# Shaping a minibinder against a MarR regulator

The target is a MarR-family DNA-binding transcriptional regulator from Actinomycetes, or possibly one domain of it.

Target sequence: MAEAELSPADALAQLSFLVHARIEAHSGARGLSVTQIRMLGILRDRTPLIGELGARLGLDKSSISGLVGRAARRGLVERVPSAQDRRAIHVQLTDAGRALASSVQADVEADVDTILAPLGTREAALLVHLASLLLAAQPEPGTPGTLGTG

Our starting binder, 92 residues long: MGEEERKRVIARLREVKQALIRLVDEGKVDEAFEVFRENLGFLKRVLNGEFIEVLFEYARMYLEKGMKRAVAFILQYVASLNRRRIYELEAQ

Predicted complex (target, then binder):
């Protein structure tokens, strides 16, 4: 019986590198940084205030403003003034941004499916719930994440 | 699956996804869990049933222990499974 036992640190680090590399490859193929893909992923289901978006990404005001500006110049996002407070700015995906975010997410999910293929269904579900437990125990810089908001 | 059933499944998946995301974002984890519970039969039928059942049991366990953040992460993941299934069905 062949076996190789990784320490918890080695196991987490190696899986993290593997998944992150797949996200980088797919985002890079579209000329996007991983942080930009994380932003688009958040916007798939939300239209947050720009400050809320920055908080979810762990970015200060200048960084989130720059990130949104770059995405807007590419036609992927747009700023929308709040109807109730014109000084408040929401961020939302354009149609092009939604299509791009969905395409990247699908490619990443296909790669992750390949990575998880050796696991049975119950084992994959245990991985998800254990990850949920670990992430919930960390200091809260942002919201619970969605897959591909890297 | 026929085209009309496919459209109904997509619509319901989208509705469940939106409810889960909104309620979790609003901090209403108990209500979000109830959405999952009420739609469990449907989700098991149109997603991987065994996978969904395991996620439900752990979400219920964490909720009973008052571990709402862990429940929220599981519910966000369930929402992502809905989104992925919608994408697959729209591609058919």
């Amino acid at each position: 019986m062949a076996e190789a036992e990784l320490s918890p640190a080695d196991a987490l680090a190696q899986l993290s590198f593997l998944v992150h590399a797949r996200i980088e490859a797919h985002s890079g193929a579209r000329g996007l940084s991983v942080t930009q893909i994380r932003m688009l992923g958040i916007l798939r289901d939300r239209t947050p205030l720009i400050g809320e978006l920055g908080a979810r990404l762990g970015l200060d005001k200048s960084s989130i403003s720059g990130l949104v500006g770059r995405a807007a110049r590419r036609g992927l996002v747009e700023r929308v003034p709040s109807a109730q407070d014109r000084r408040a700015i929401h961020v939302q995906l354009t149609d092009a941004g939604r299509a791009l975010a969905s395409s990247v997410q699908a490619d990443v999910e296909a790669d992750v499916d390949t990575i998880l293929a050796p696991l049975g269904t119950r084992e994959a579900a245990l991985l998800v719930h254990l990850a949920s437990l670990l992430l919930a125990a960390q200091p809260e810089p942002g919201t619970p994440g969605t897959l591909g908001t890297g | 699956m026929g085209e009309e059933e496919r459209k109904r499944v997509i619509a319901r998946l989208r509705e469940v996804k939106q409810a889960l995301i909104r309620l979790v974002d609003e901090g209403k984890v108990d209500e979000a869990f109830e959405v999952f519970r009420e739609n469990l039969g449907f989700l098991k039928r149109v997603l991987n049933g065994e996978f969904i059942e395991v996620l439900f049991e752990y979400a219920r366990m964490y909720l009973e222990k008052g571990m709402k953040r862990a429940v929220a992460f599981i519910l966000q993941y369930v929402a992502s499974l809905n989104r992925r299934r919608i994408y697959e069905l729209e591609a058919q």

The site centres on a target helix running from Thr121 to Ala136, which meets binder helices 3 and 4. Charged target patches around Asp45 and Glu109 extend it. All structures and binding effects here, however plausible, are computed rather than measured. Each mutant is made from, and compared with, the best design so far, called the working design.

## N48E

Problem: Binder loop residue Asn48 only grazes target Thr121. Verdict on N48E?

Solution: Neutral, by prediction, so the working design stays. Glu48 finds no steady partner, suggesting that this side chain contributes little.

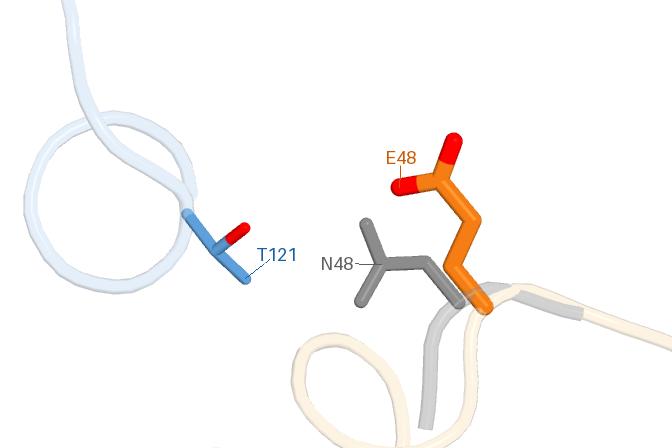
N48E near target Thr121, with the old side chain gray, the new one orange and the target blue. Each close-up shows one of several predicted models, with close polar atoms joined by dashes; some don't hold up in repeat predictions, and the text doesn't count them.

## I21M/F73L

Problem: Binder Ile21, in helix 1, rests against target Asp45 and Arg46; binder Phe73, in helix 4, covers target Ser132, Leu135 and Ala136. Should I21M/F73L bind less or more avidly than the working design?

Solution: Much less avidly, as modelled. Met21 loses target Arg46, while Leu73 keeps the same neighbours and binder Arg69 gains a hydrogen bond to target Leu135's backbone. Poorer packing at either substituted position could be responsible.

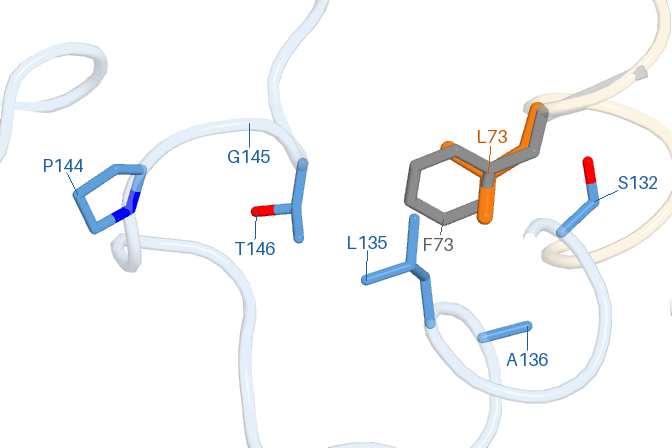
F73L with target Ser132, Leu135, Ala136 and Pro144.

## Y58L

Problem: Binder Tyr58, in helix 3, lies against target Leu126 and His129. Is Y58L harmful or helpful to the complex?

Solution: Very harmful, the prediction says. No reliable bound arrangement emerges, so new contacts cannot be read. Leucine probably lacks the ring's reach and flat face.

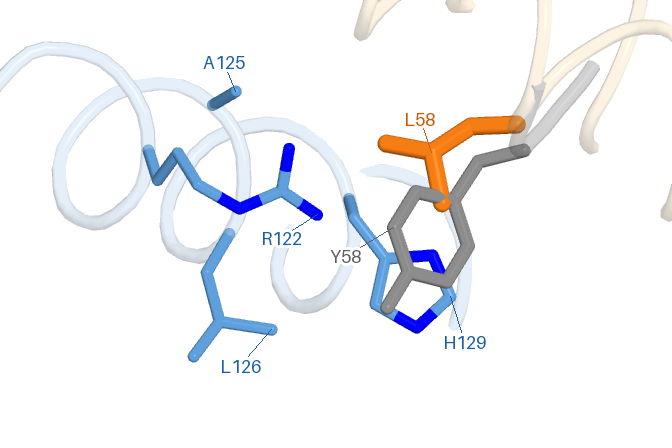
Y58L with target Arg122, Ala125, Leu126 and His129.

## D25W

Problem: Binder Asp25, in helix 1, forms salt bridges with target Arg46 and Arg56. How would you characterise the outcome of D25W?

Solution: Severely impaired predicted binding. Trp25 touches both arginines and target Ile42 and Pro48, but the bridges vanish. Binder Arg84 and Tyr87 also lose packing. Bulk seems a poor replacement for complementary charge.

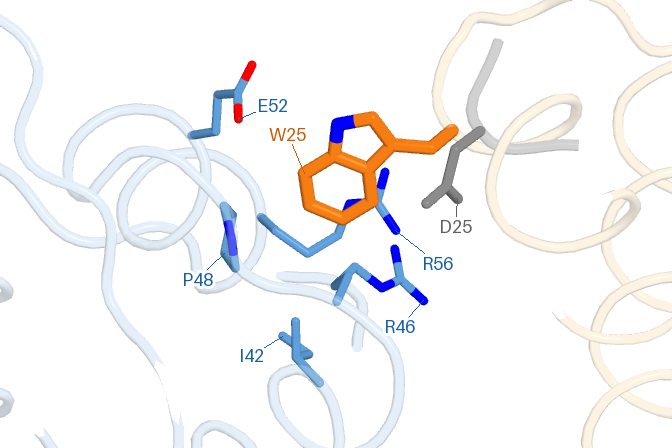
D25W with target Ile42, Arg46, Pro48 and Arg56.

## M67W/Q76V

Problem: Binder loop residue Met67 brushes target Leu133, and binder Gln76, in helix 4, scarcely reaches target Arg46. If our budget covers only improvements, does M67W/Q76V qualify?

Solution: It doesn't; computed binding goes down. Trp67 settles against target Leu133 and Val76 against target Pro144, added contacts that leave the decline unexplained.

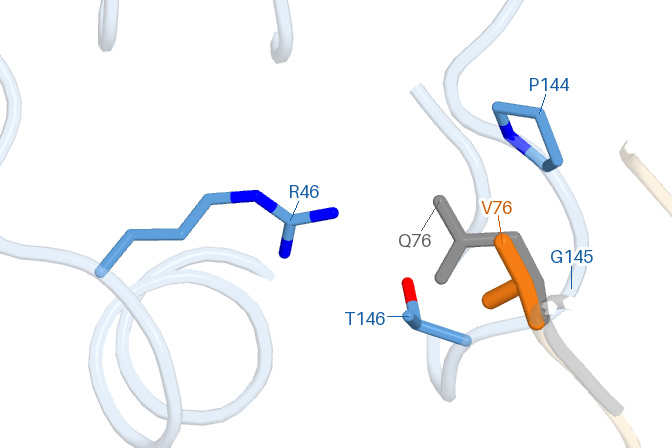
Q76V with target Arg46, Pro144, Gly145 and Thr146.

## L55W

Problem: Binder Leu55, in helix 3, sits against target Ala125 and Val128. Would L55W be expected to raise or lower binding?

Solution: Lower it, most likely by a lot. The mutant cannot be placed confidently on the target. Tryptophan is probably too large for the space between these helices.

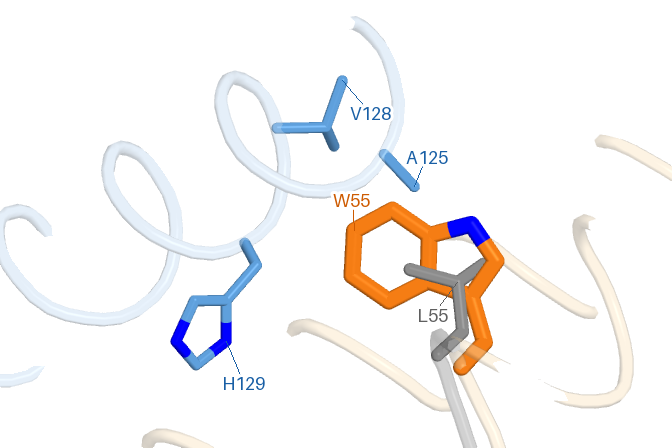
L55W with target Ala125, Val128 and His129.

## N48D/F51H

Problem: Binder Asn48 skims target Thr121, while binder Phe51, in helix 3, covers target Thr121, Ala124 and Ala125. Verdict on N48D/F51H?

Solution: Detrimental, by prediction. Both new residues keep their predecessors' contacts, so these offer no explanation, and the pair alone cannot tell us which substitution is responsible.

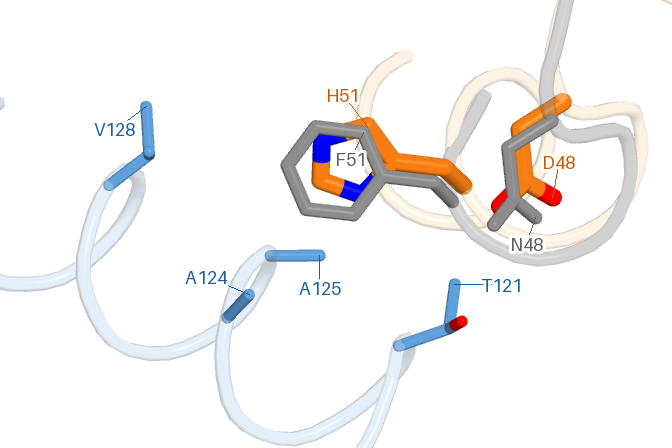
N48D/F51H with target Thr121, Ala124, Ala125 and Val128.

## I21N/R69H

Problem: Binder Ile21 touches target Asp45 and Arg46. Binder Arg69, in helix 4, hydrogen-bonds to the target backbone at Ala136 and Gln138 and leans on target Ala136 and Glu140. Can you tell me whether I21N/R69H should bind less or more avidly?

Solution: Far less avidly, as computed, and with no dependable pose. Asparagine may sacrifice nonpolar packing, and histidine may fall short of the backbone; either could account for it.

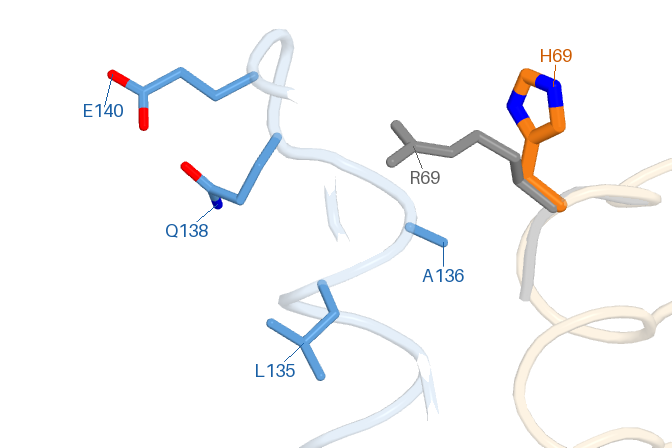
R69H with target Leu135, Ala136, Gln138 and Glu140.

## Y58S/R84H

Problem: Binder Tyr58 meets target Leu126 and His129. Binder Arg84, in helix 4, pairs with target Glu109 and Asp113. Does Y58S/R84H harm or help the complex?

Solution: It is predicted to harm it. Ser58 hydrogen-bonds to target His129 but leaves target Leu126, which binder Val54 now touches. His84 has no steady contact. The lost ring, the lost salt bridges or both may be the cause.

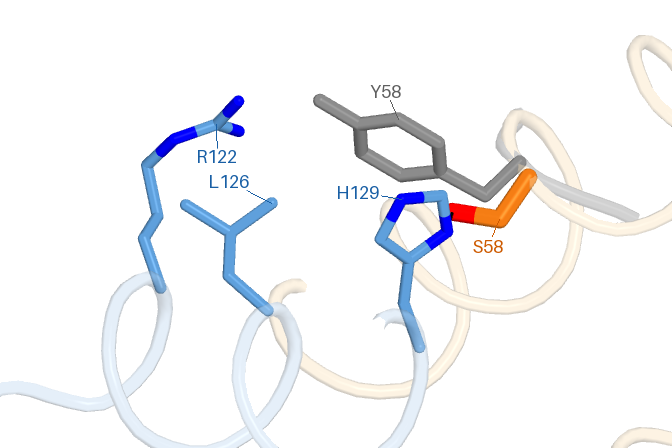
Y58S with target Arg122, Leu126 and His129.

## F73Y

Problem: The working design is still our starting binder, with Phe73 against target Ser132, Leu135 and Ala136. How would you characterise F73Y?

Solution: Improved predicted binding, and F73Y joins the working design. Tyr73 keeps those neighbours and also reaches target Pro144. The hydroxyl plausibly extends the ring toward that loop without disturbing its fit on the helix.

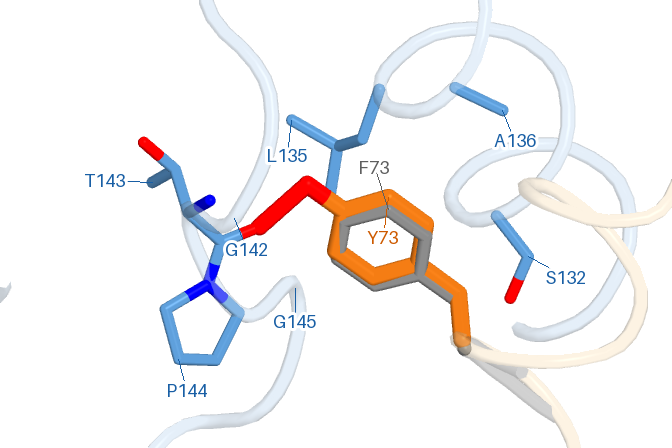
F73Y with target Ser132, Leu135, Ala136 and Pro144.

## F51H

Problem: Binder Phe51 rests on target Thr121, Ala124 and Ala125. With funds only for gains in predicted binding, does F51H alone qualify?

Solution: It doesn't; modelled binding drops sharply. His51 keeps the same partners, and binder Tyr62 gains packing against target His129, so contacts do not explain the drop. Perhaps, in this setting, the polar ring is buried without compensation.

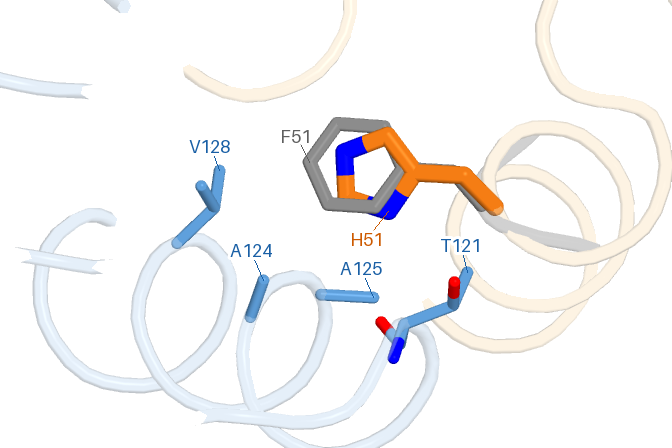
F51H with target Thr121, Ala124, Ala125 and Val128.

## E50D

Problem: Binder Glu50, in helix 3, leans on target Thr121. Relative to the working design, should E50D raise or lower binding?

Solution: Lower it greatly, according to the prediction. Asp50 hardly reaches target Thr121, although binder Tyr62 again gains packing against target His129. Since the charge is unchanged, side-chain length probably matters.

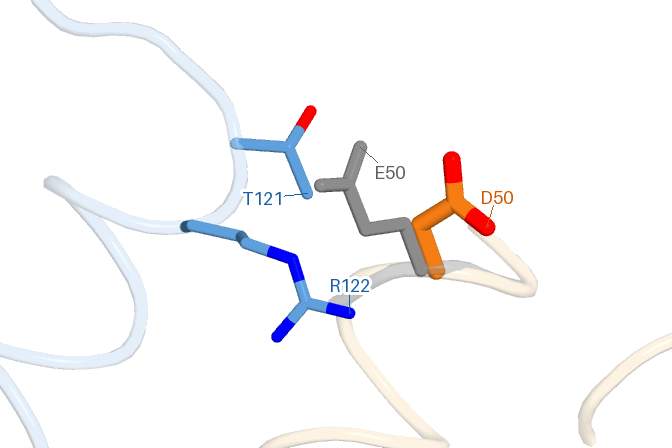
E50D with target Thr121 and Arg122.

## F51H/Q76E

Problem: Binder Phe51 covers target Thr121, Ala124 and Ala125, while binder Gln76 brushes target Arg46 and Pro144. Verdict on F51H/Q76E?

Solution: Detrimental, as modelled. His51 retains its neighbours, Glu76 forms a salt bridge with target Arg46, and binder Glu50 and Tyr62 gain packing against target Arg122 and His129, respectively. The loss is milder than with F51H alone, so the bridge may partly compensate.

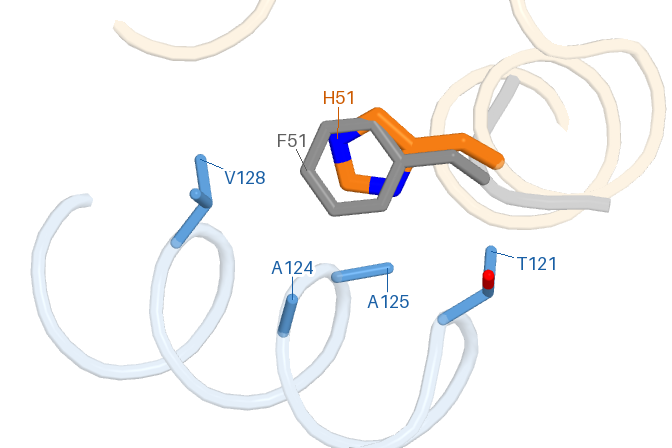
F51H beside target Thr121, Ala124, Ala125 and Val128.

## K17R/Y58R

Problem: Binder Lys17, in helix 1, lies against target Asp45 in a salt bridge; binder Tyr58 touches target Leu126 and His129. Would you expect K17R/Y58R to bind less or more avidly?

Solution: Much less avidly, by prediction. Arg17 keeps the bridge but loses the packing. Arg58 hydrogen-bonds to target His129 but gives up target Leu126. Polar contacts seemingly cannot replace close fit here, though neither substitution is isolated.

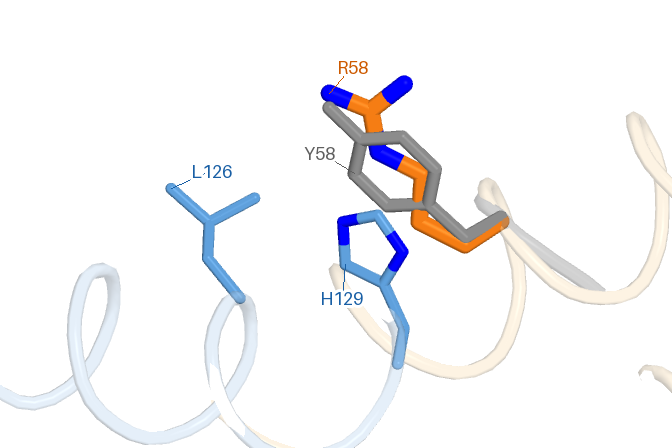
Y58R with target Leu126 and His129.

## F51H/Y62D

Problem: Binder Phe51 sits on target Thr121, Ala124 and Ala125. Binder Tyr62, also in helix 3, hydrogen-bonds to target His129 and touches target Leu133. Is F51H/Y62D harmful or helpful?

Solution: Very helpful, as computed, and both substitutions enter the working design. His51 keeps its packing and now hydrogen-bonds to target Thr121's backbone. Asp62 both hydrogen-bonds to and nestles against target His129. Binder Glu50, Tyr58 and Met67 gain packing against target Arg122, Ala125 and Leu133, respectively.

Since F51H alone is unfavourable, the reversal depends on Y62D. The smaller aspartate may let helix 3 settle so that histidine finds a partner. Y62D is never tried alone, so whether His51 adds anything remains open.

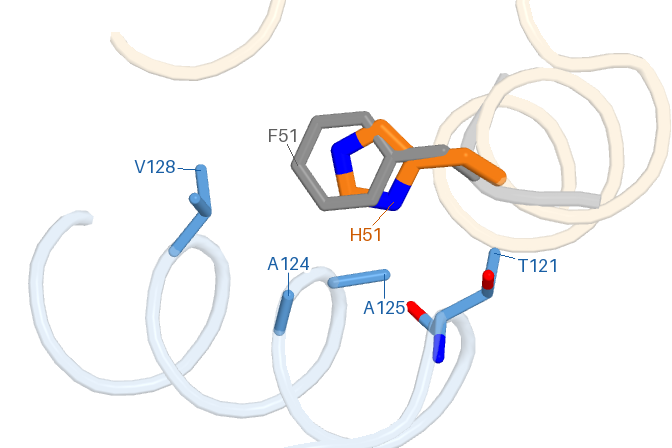
F51H against target Thr121, Ala124, Ala125 and Val128.

## What this target wants

The best design overall is F51H/Y62D/F73Y, predicted to bind far better than the start, with a confidently modelled interface.

Final sequence: MGEEERKRVIARLREVKQALIRLVDEGKVDEAFEVFRENLGFLKRVLNGEHIEVLFEYARMDLEKGMKRAVAYILQYVASLNRRRIYELEAQ

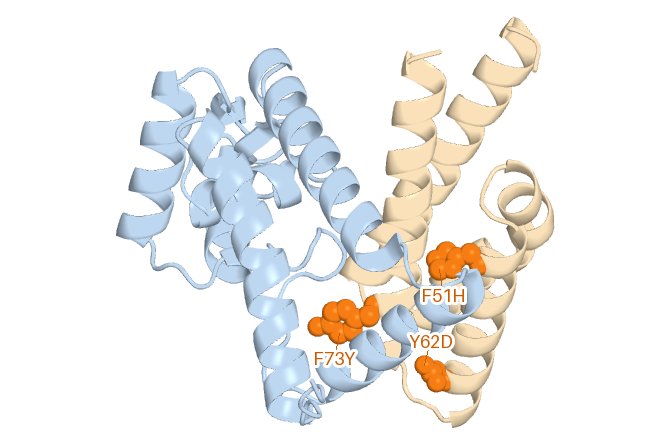
The final complex, with the target pale blue, the binder pale orange and the side chains of F51H/Y62D/F73Y as orange spheres.

Along the target's central helix, the predictions favor a binder with glutamate's reach at 50, leucine at 55, and tyrosines at 58 and 73, the latter extending to target Pro144. They favor histidine at binder position 51 only together with aspartate at 62, among the combinations tried.

Around that core, they favor binder Asp25 facing target Arg46 and Arg56. Keeping binder Lys17 and Arg84 opposite target acids, Arg69 on the target backbone and nonpolar Ile21 beside target Asp45 also looks preferable, although that evidence comes from paired substitutions.

The predictions argue against adding bulk at binder position 55, shortening 50, removing the ring at 58, or trading the salt bridges at 25 for extra surface contact.